# Antibody Fv mutants against a DUF2299 domain-containing protein from Thermoprotei

Target sequence: MSKQPSREDIRRFLLDKISSLKKEIELYEFLLKILEQGLPGEESQAKQKDILEVRVDNKTIGLITKHTGGLNLKLTVDMPEKLFEPDSLSRRLKMLGDTIKLSVSSDEKGFIREVNVTGIASSIILDGALEILRQYVIDRYLLITSPKK

Starting Fv, with each chain numbered sequentially: VH: DVQLQESGPSLVKPSQTLSLTCSVTGDSITSGGWSWIRKFPGNRLEYMGYVLYSGFTMYNPSLKSRISITRDTSKNQYYLDLNSVTTEDTATYYCANHYGAYWGQGTLVTVSA VL: DIVLTQSPATLSVTPGNSVSLSCRASQSVELSLHWYQQKSHESPRLLIKYASRRVSGIPSRFSGSGSGTDFTLSINSVETEDFGMYFCQQTYEIPYTFGGGTKLEIK

A model of the two together, with the target as the first chain:
């Protein structure tokens, strides 16, 4: 005999769904804003220099935005903070300079939403940090989503 | 299709600078990263370093004092300079994209007096 | 530096049989372990990336497994064009390093 969900089970399910949908809405609003600013054929190259999609198998897993002295990563997939291992990323980035700082914000479930890298000394170092960050995100995603063994 | 091809001298004297060119066709080096790898006699491979389109470089620490990897996006080429070579630098040198999907054919460089 | 130890150094096999090649890392590289084939007079060819992800165009007889420190490349029903050198590479941390290689040769 299957157990019927309690009122509290249903409430928790609905709250989780609302939270997930809010994350999707934020993502699509951000992507729409990028589309409106960077329409193909006019200023797309100049505007796209500051924004990079992180992709695995044709799936966008994050967006990286360049700004003066720093990078912002918005994850578009659920990435547990503990499994992302921010301290490991910080050590890799500090290879580029001791002034580089990493900060991470997560939601109430412990999933990372944003990663900010600051203290980058030059635009050339910024591109190195971007490549390190991009590759790290891909590596963590593959580790978290791959079957064991 | 993307193709990479190494060019440069096949013989270099000790203490000189080994200079190689990688010519890329079928893709622009205005994006991505571009690497140099070498294979010593005895089949030992060594990752030497890479350059990003922007000029950022990352080198193998064992080579850091001697290596320079540069690029010229207008020629769609990137370069390896290895200073103060010895006979231990005799190897086949490969250019490759950063992620290893495309490799040049390799060029043997012998360091000999 | 992360040392990758490949074994055996040489593996003799009759075409049609299956083989497994080992790569062991001196510390965990998680899934950042890749496999290359290099035939005589050719450039290295990427077969498997991230331990188990076969590159497009690579025959399905090639497969990879493992994580952390122990990795295996398997070739089911070896064909004559498969003979040559096989190298593992880690990209977990700088400097990236390669294993010493396994020579796959006809028995």
């Amino acid at each position: 005999m299957s157990k019927q969900p309690s009122r509290e089970d249903i409430r928790r399910f609905l709250l989780d769904k609302i939270s997930s949908l809010k994350k999707e809405i934020e993502l699509y609003e951000f992507l729409l804003k990028i589309l409106e600013q960077g329409l193909p054929g006019e200023e797309s190259q100049a505007k796209q220099k500051d924004i990079l999609e992180v992709r695995v198998d044709n799936k966008t897993i994050g967006l990286i935005t360049k700004h003066t002295g720093g990078l912002n990563l918005k994850l578009t997939v659920d990435m547990p903070e503990k499994l992302f291992e921010p301290d490991s990323l910080s050590r890799r980035l500090k290879m580029l300079g001791d002034t580089i700082k990493l900060s991470v914000s997560s939601d109430e479930k412990g999933f990372i939403r944003e990663v900010n890298v600051t203290g980058i000394a030059s635009s050339i170092i910024l591109d190195g940090a971007l490549e390190i960050l991009r590759q790290y995100v891909i590596d963590r995603y593959l580790l978290i989503t791959s079957p064991k063994k | 299709d993307v193709q990479l091809q190494e060019s440069g001298p096949s013989l270099v004297k000790p203490s000189q600078t080994l200079s190689l060119t990688c010519s890329v066709t079928g893709d622009s080096i205005t994006s991505g990263g571009w690497s140099w790898i070498r294979k010593f006699p005895g089949n030992r491979l060594e990752y030497m370093g890479y350059v990003l389109y922007s000029g950022f470089t990352m080198y193998n620490p064992s080579l850091k004092s001697r290596i320079s990897i540069t690029r010229d996006t207008s020629k769609n080429q990137y370069y390896l300079d290895l200073n103060s070579v010895t006979t231990e630098d005799t190897a086949t040198y490969y250019c490759a994209n950063h992620y290893g999907a495309y490799w040049g054919q390799g060029t043997l460089v012998t360091v000999s007096a | 530096d992360i040392v990758l130890t490949q074994s055996p150094a040489t593996l003799s096999v009759t075409p049609g049989n299956s083989v497994s090649l080992s790569c062991r890392a001196s510390q965990s590289v998680e899934l950042s372990l890749h496999w290359y084939q290099q035939k005589s007079h050719e450039s290295p060819r990427l077969l498997i990336k991230y331990a188990s992800r076969r590159v497009s165009g690579i025959p399905s007889r090639f497969s990879g497994s493992g994580s952390g420190t122990d990795f295996t490349l398997s070739i089911n029903s070896v064909e004559t064009e498969d003979f040559g050198m096989y190298f593992c590479q880690q990209t977990y941390e700088i400097p990236y390093t390669f294993g010493g290689g396994t020579k796959l040769e006809i028995k």

All structures and binding effects below were computed, and would need confirming by experiment.

## VL Tyr96Trp

VL Tyr96, in CDR-L3, had no stable contact with the target. Binding-wise, the Tyr96Trp mutant was predicted to improve on the starting design, and it became the reference for subsequent comparison. Trp96 made no stable contact either, although VH Tyr99 now packed against target Arg134. The larger ring may have acted indirectly, by supporting neighbouring loops.

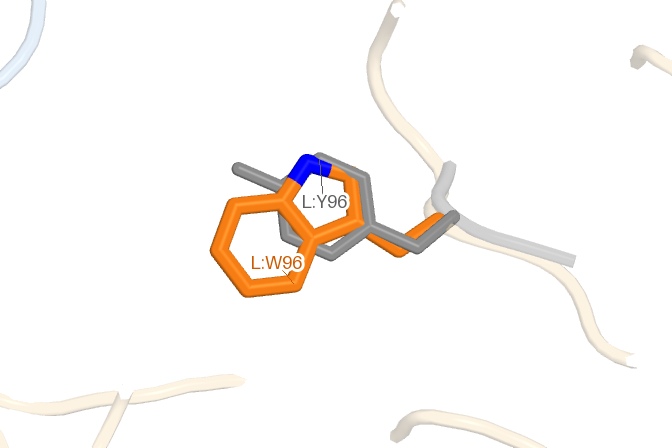
VL Tyr96Trp, with the old side chain gray and the new one orange; target residues, blue in close-ups, are too distant to appear. Throughout, dashed lines are the polar contacts of just the one model drawn; the description keeps to bonds found in a majority of the models.

## VL Tyr92Gly

VL Tyr92, also in CDR-L3, hydrogen-bonded to target Arg92 through its backbone. The predicted effect of Tyr92Gly on target engagement was a large reduction. The backbone bond survived, but VH Tyr99 stopped packing against target Arg134. Replacing the ring with flexible glycine may have loosened the loop.

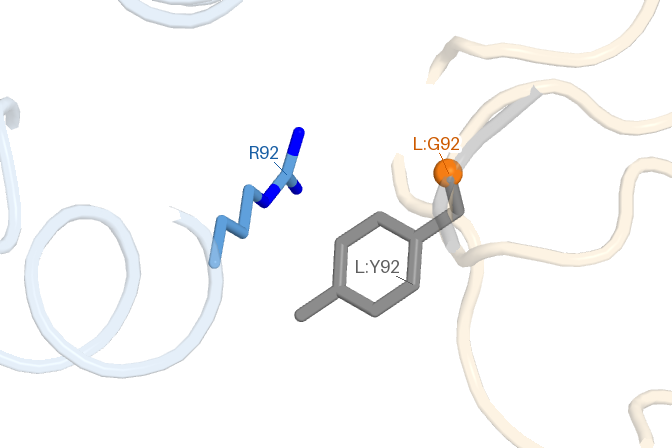
VL Tyr92Gly beside target Arg92, with the previous binder superimposed on the new pose.

## VL Arg53Lys

VL Arg53, in CDR-L2, formed a salt bridge with target Asp57 and packed against target Leu142. Computed affinity decreased following Arg53Lys. Lysine kept both interactions, while VH Leu52 lost a contact with target Asp127. Positive charge alone appeared insufficient, perhaps because arginine's broad guanidinium group pairs better with a carboxylate.

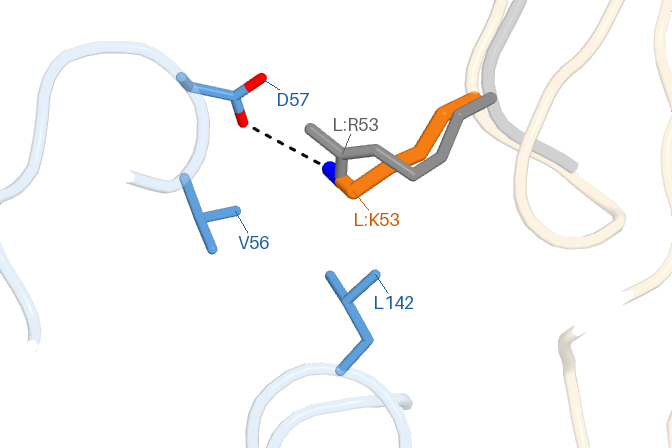
VL Arg53Lys with target Val56, Asp57 and Leu142.

## VH Tyr99His

VH Tyr99, in CDR-H3, hydrogen-bonded to target Glu131 and Arg134 and packed against the latter. Modelled engagement by the Tyr99His mutant remained about the same, and the reference was kept. Histidine only grazed target Glu131, Arg134 and Gln135, suggesting that the tyrosine's hydrogen bonds contributed little net benefit.

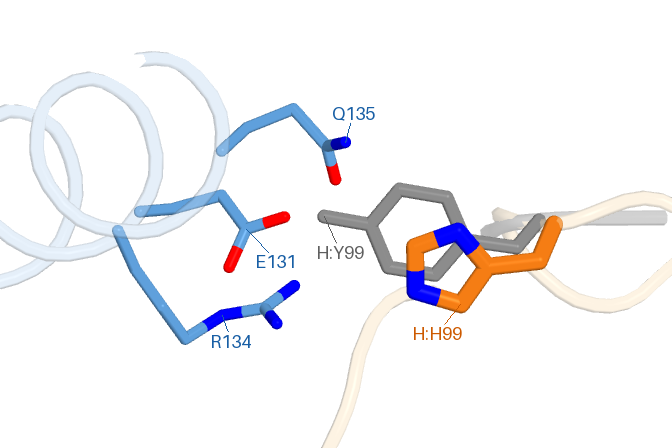
VH Tyr99His with target Glu131, Arg134 and Gln135.

## VL Leu31Ile

VL Leu31, in CDR-L1, lay against target Leu142 and Leu143. In predicted binding, the Leu31Ile mutant was improved, and it became the reference. Isoleucine touched the same leucines, and VL Tyr50 gained packing against target Asp139, although VH Leu52 and Tyr99 lost theirs against target Asp127 and Arg134, respectively. The β-branched side chain may have fitted this hydrophobic helical surface better.

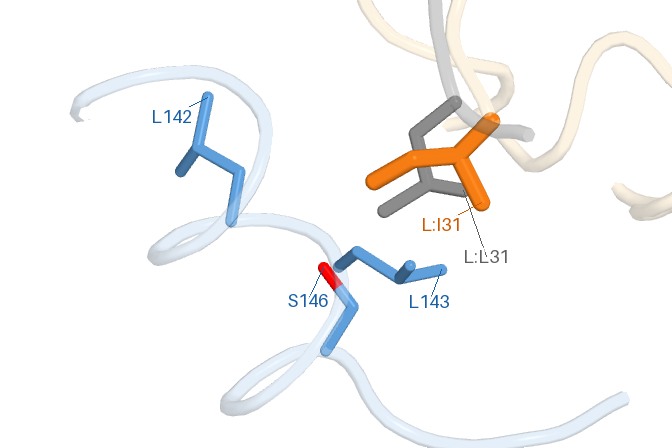
VL Leu31Ile with target Leu142, Leu143 and Ser146.

## VH Gly32Asn

VH Gly32, in CDR-H1, had no consistent target contact. The computed effect of Gly32Asn on engagement was negligible, leaving the reference in place. Asparagine also stayed clear of the target, which probably explained the tolerance. VH Ser54 lost its hydrogen bond to target Asp127 without evident cost.

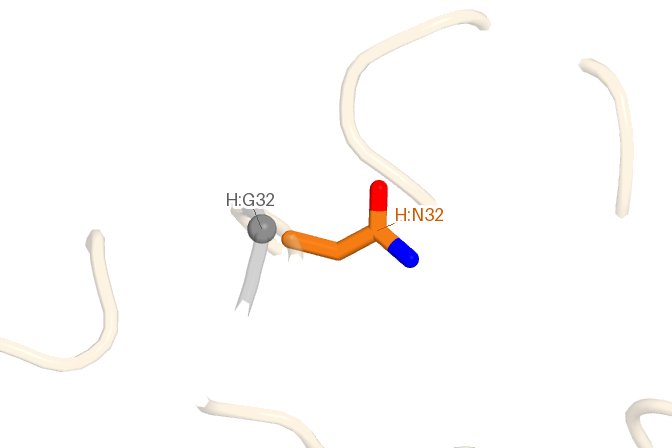
VH Gly32Asn, with no target residue near enough to be drawn.

## VL Ser52His

VL Ser52, in CDR-L2, made no lasting contact with the target. Predicted affinity was maintained following Ser52His, and the mutation was not adopted at this step. Histidine reached target Pro147, and VH Tyr99 gained packing and a hydrogen bond with target Gln135. These additions were apparently too peripheral or weak to matter.

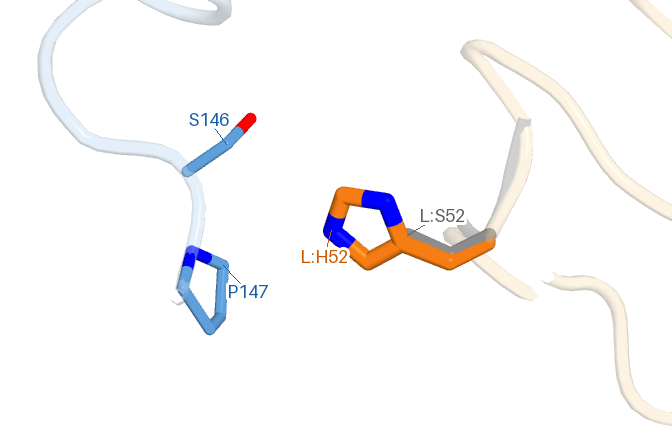
VL Ser52His with target Ser146 and Pro147.

## VL Tyr92Trp

Tryptophan was substituted for VL Tyr92, whose backbone bonded to target Arg92. Modelled engagement by this mutant fell sharply. Trp92 kept the bond and added packing against that arginine, while VL Glu30 lost contact with target Leu143 and VH Tyr99 gained a hydrogen bond to target Gln135. Together with the glycine result, this suggested a size requirement, with the indole possibly too bulky.

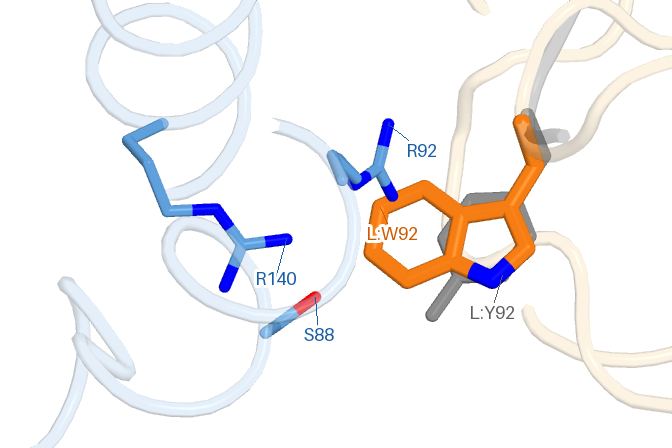
VL Tyr92Trp with target Ser88, Arg92 and Arg140.

## VH Tyr99Asp

In the reference, VH Tyr99 still hydrogen-bonded to target Glu131 and Arg134. Binding-wise, the Tyr99Asp mutant was predicted to be essentially unchanged, and tyrosine was retained. Aspartate made no persistent target contact. As with histidine, the bonds seemed dispensable, perhaps because water could satisfy these polar groups equally well.

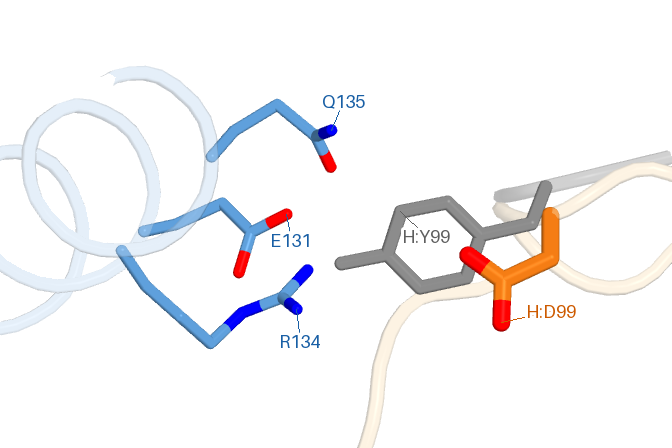
VH Tyr99Asp with target Glu131, Arg134 and Gln135.

## VH Gly32Asn and His98Lys with VL Ser32Gln and Ser52His

VH His98, in CDR-H3, hydrogen-bonded to target Glu131, and VL Ser32, in CDR-L1, only brushed target Asp139. VH Gly32 and VL Ser52 had no stable contacts. The predicted effect of the four mutations was improved engagement, and all were carried into the new reference.

VH Lys98 packed against target Glu131 and formed a salt bridge with it, while VL Gln32 packed against and hydrogen-bonded to target Asp139. VL His52 touched target Pro147, and VH Asn32 remained out of contact. Because these last two mutations had been neutral individually, better pairing with the two acidic residues was a plausible explanation, but no single mutation could be credited.

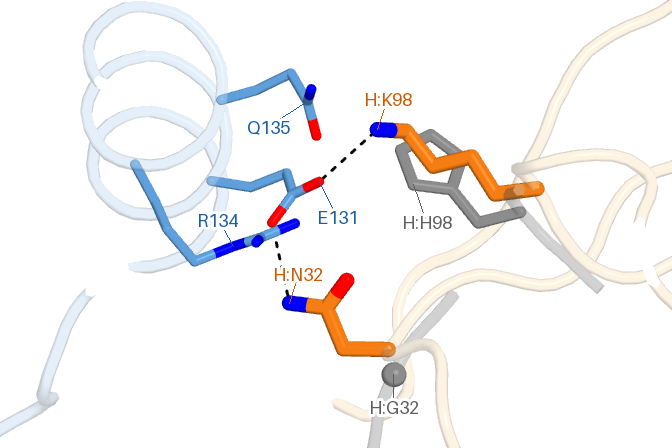
VH His98Lys and Gly32Asn with target Glu131, Arg134 and Gln135.

## VL Val55Glu

VL Val55, in CDR-L2, had no regular contact with the target. Computed affinity was maintained following Val55Glu, so the reference stood. Glutamate found no partner either, and its charge presumably lay too far from the target to matter.

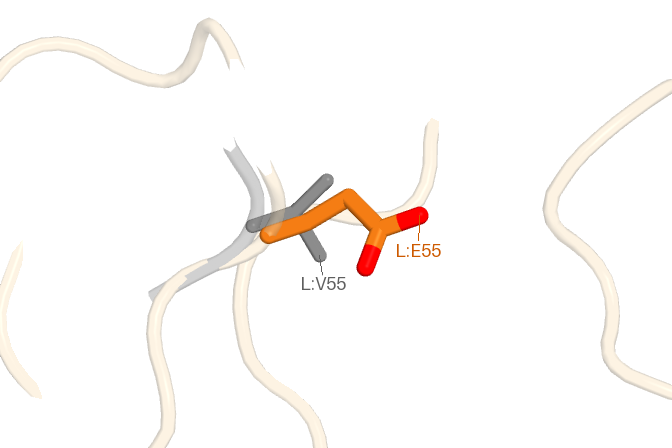
VL Val55Glu, with no target residue within drawing range.

## VH Ser54Pro and Tyr99Phe with VL Gln32Glu and Tyr92Trp

VH Ser54, in CDR-H2, rested against target Asp127, and VH Tyr99 hydrogen-bonded to target Glu131, Arg134 and Gln135. VL Gln32 bonded to target Asp139, and the VL Tyr92 backbone to target Arg92. Predicted engagement by the quadruple mutant dropped steeply. No reliable pose was obtained, so its contacts could not be assigned. Tyr92Trp had already been damaging alone, and VL Glu32 might have repelled target Asp139, but the contributions could not be separated.

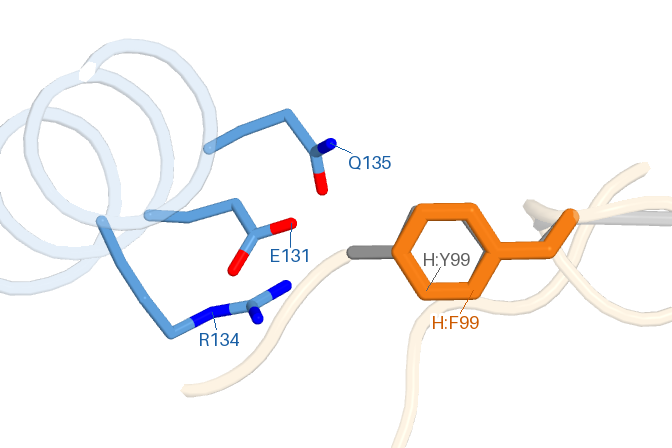
VH Tyr99Phe with target Glu131, Arg134 and Gln135, the mutant superimposed on the earlier pose.

## VL Arg53Tyr

Tyrosine replaced VL Arg53, which paired with target Asp57 and lay against target Leu142. In modelled binding, the Arg53Tyr mutant was impaired. The ring preserved the leucine contact, but the salt bridge disappeared. Considered alongside lysine, this suggested that both the charge and the shape of arginine mattered.

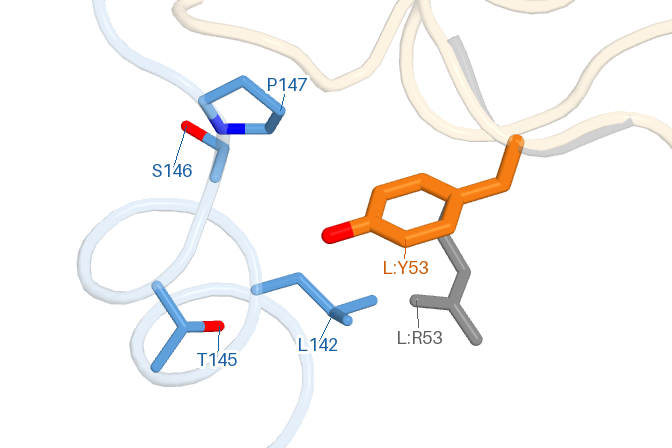
VL Arg53Tyr with target Leu142, Thr145, Ser146 and Pro147, the previous binder superimposed on the new pose.

## VL Tyr92Phe

This mutation removed the hydroxyl from VL Tyr92, the backbone partner of target Arg92. The predicted effect of Tyr92Phe on engagement was minimal, and the reference was retained. The backbone bond persisted, as it had with glycine and tryptophan, so it could not explain their differences. A six-membered aromatic ring appeared to be the useful feature.

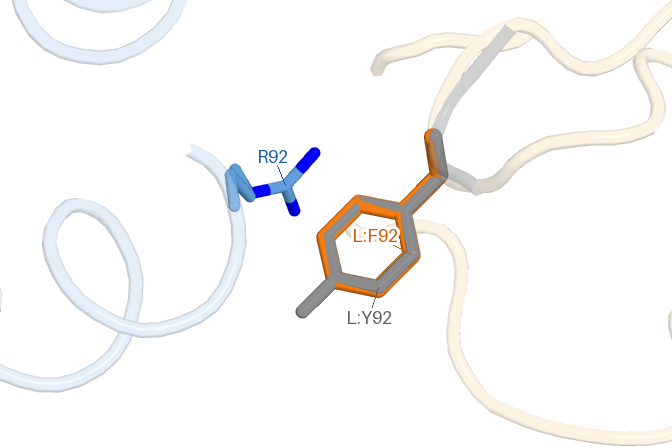
VL Tyr92Phe beside target Arg92.

## VH Leu52Glu and Phe56Ile with VL Ile31Val and Tyr50Phe

In CDR-H2, VH Leu52 lay against target Glu131, and VH Phe56 covered target Leu96, Ile124, Ile125 and Gly128. VL Ile31 touched target Leu142 and Leu143. VL Tyr50, in CDR-L2, hydrogen-bonded to target Gln135 and Asp139 and packed against Asp139 and Leu142. Computed affinity decreased greatly following the four mutations, and the complex could not be modelled with confidence. An acid beside target Glu131, two smaller hydrophobic side chains and a missing hydroxyl were all possible causes, none tested in isolation.

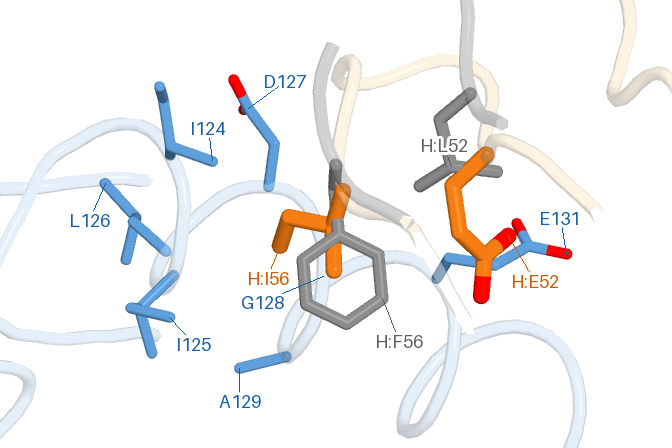
VH Phe56Ile and Leu52Glu with target residues including Ile124, Ile125, Gly128 and Glu131, the mutant superimposed on the earlier pose.

## VL Ile31Ala

Alanine replaced VL Ile31, which sat against target Leu142 and Leu143. Predicted engagement by the Ile31Ala mutant weakened greatly. Alanine scarcely reached target Leu143, and a new hydrogen bond from VL His52 to target Ser146 did not compensate. The leucine pair apparently needed a larger hydrophobic partner.

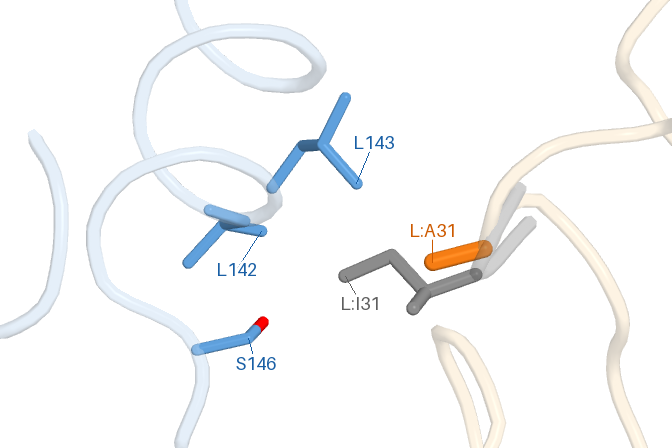
VL Ile31Ala with target Leu142, Leu143 and Ser146.

## Best design and the target's preferences

The best design carried VH Gly32Asn and His98Lys with VL Leu31Ile, Ser32Gln, Ser52His and Tyr96Trp. It was predicted to bind far better than the starting Fv, with a confidently modelled interface.

Final sequence: VH: DVQLQESGPSLVKPSQTLSLTCSVTGDSITSNGWSWIRKFPGNRLEYMGYVLYSGFTMYNPSLKSRISITRDTSKNQYYLDLNSVTTEDTATYYCANKYGAYWGQGTLVTVSA VL: DIVLTQSPATLSVTPGNSVSLSCRASQSVEIQLHWYQQKSHESPRLLIKYAHRRVSGIPSRFSGSGSGTDFTLSINSVETEDFGMYFCQQTYEIPWTFGGGTKLEIK

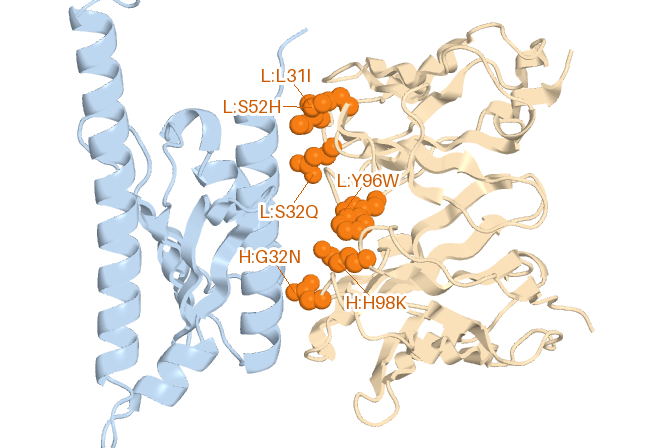
The final complex, with the target pale blue, the binder pale orange and side chains differing from the start as orange spheres.

The predictions favored isoleucine at VL 31 against target Leu142 and Leu143, arginine at VL 53 opposite target Asp57, and tyrosine or phenylalanine at VL 92 beside target Arg92. Tryptophan was preferred at VL 96 despite lacking direct contact. VH Lys98 and VL Gln32, facing target Glu131 and Asp139, were favored as part of a combination.

The modelled interface also included VH Phe56 on the hydrophobic patch around target Ile124, VL Tyr50 bonded to target Gln135 and Asp139, and VL Glu30 paired with target Arg140, although none was varied alone. VH 32 and 99 and VL 52 and 55 tolerated the single substitutions tried.

The predictions argued against alanine at VL 31, lysine or tyrosine at VL 53, and glycine or tryptophan at VL 92. Acidic side chains facing target Glu131 or Asp139 also seemed best avoided, though that evidence came only from combined mutants.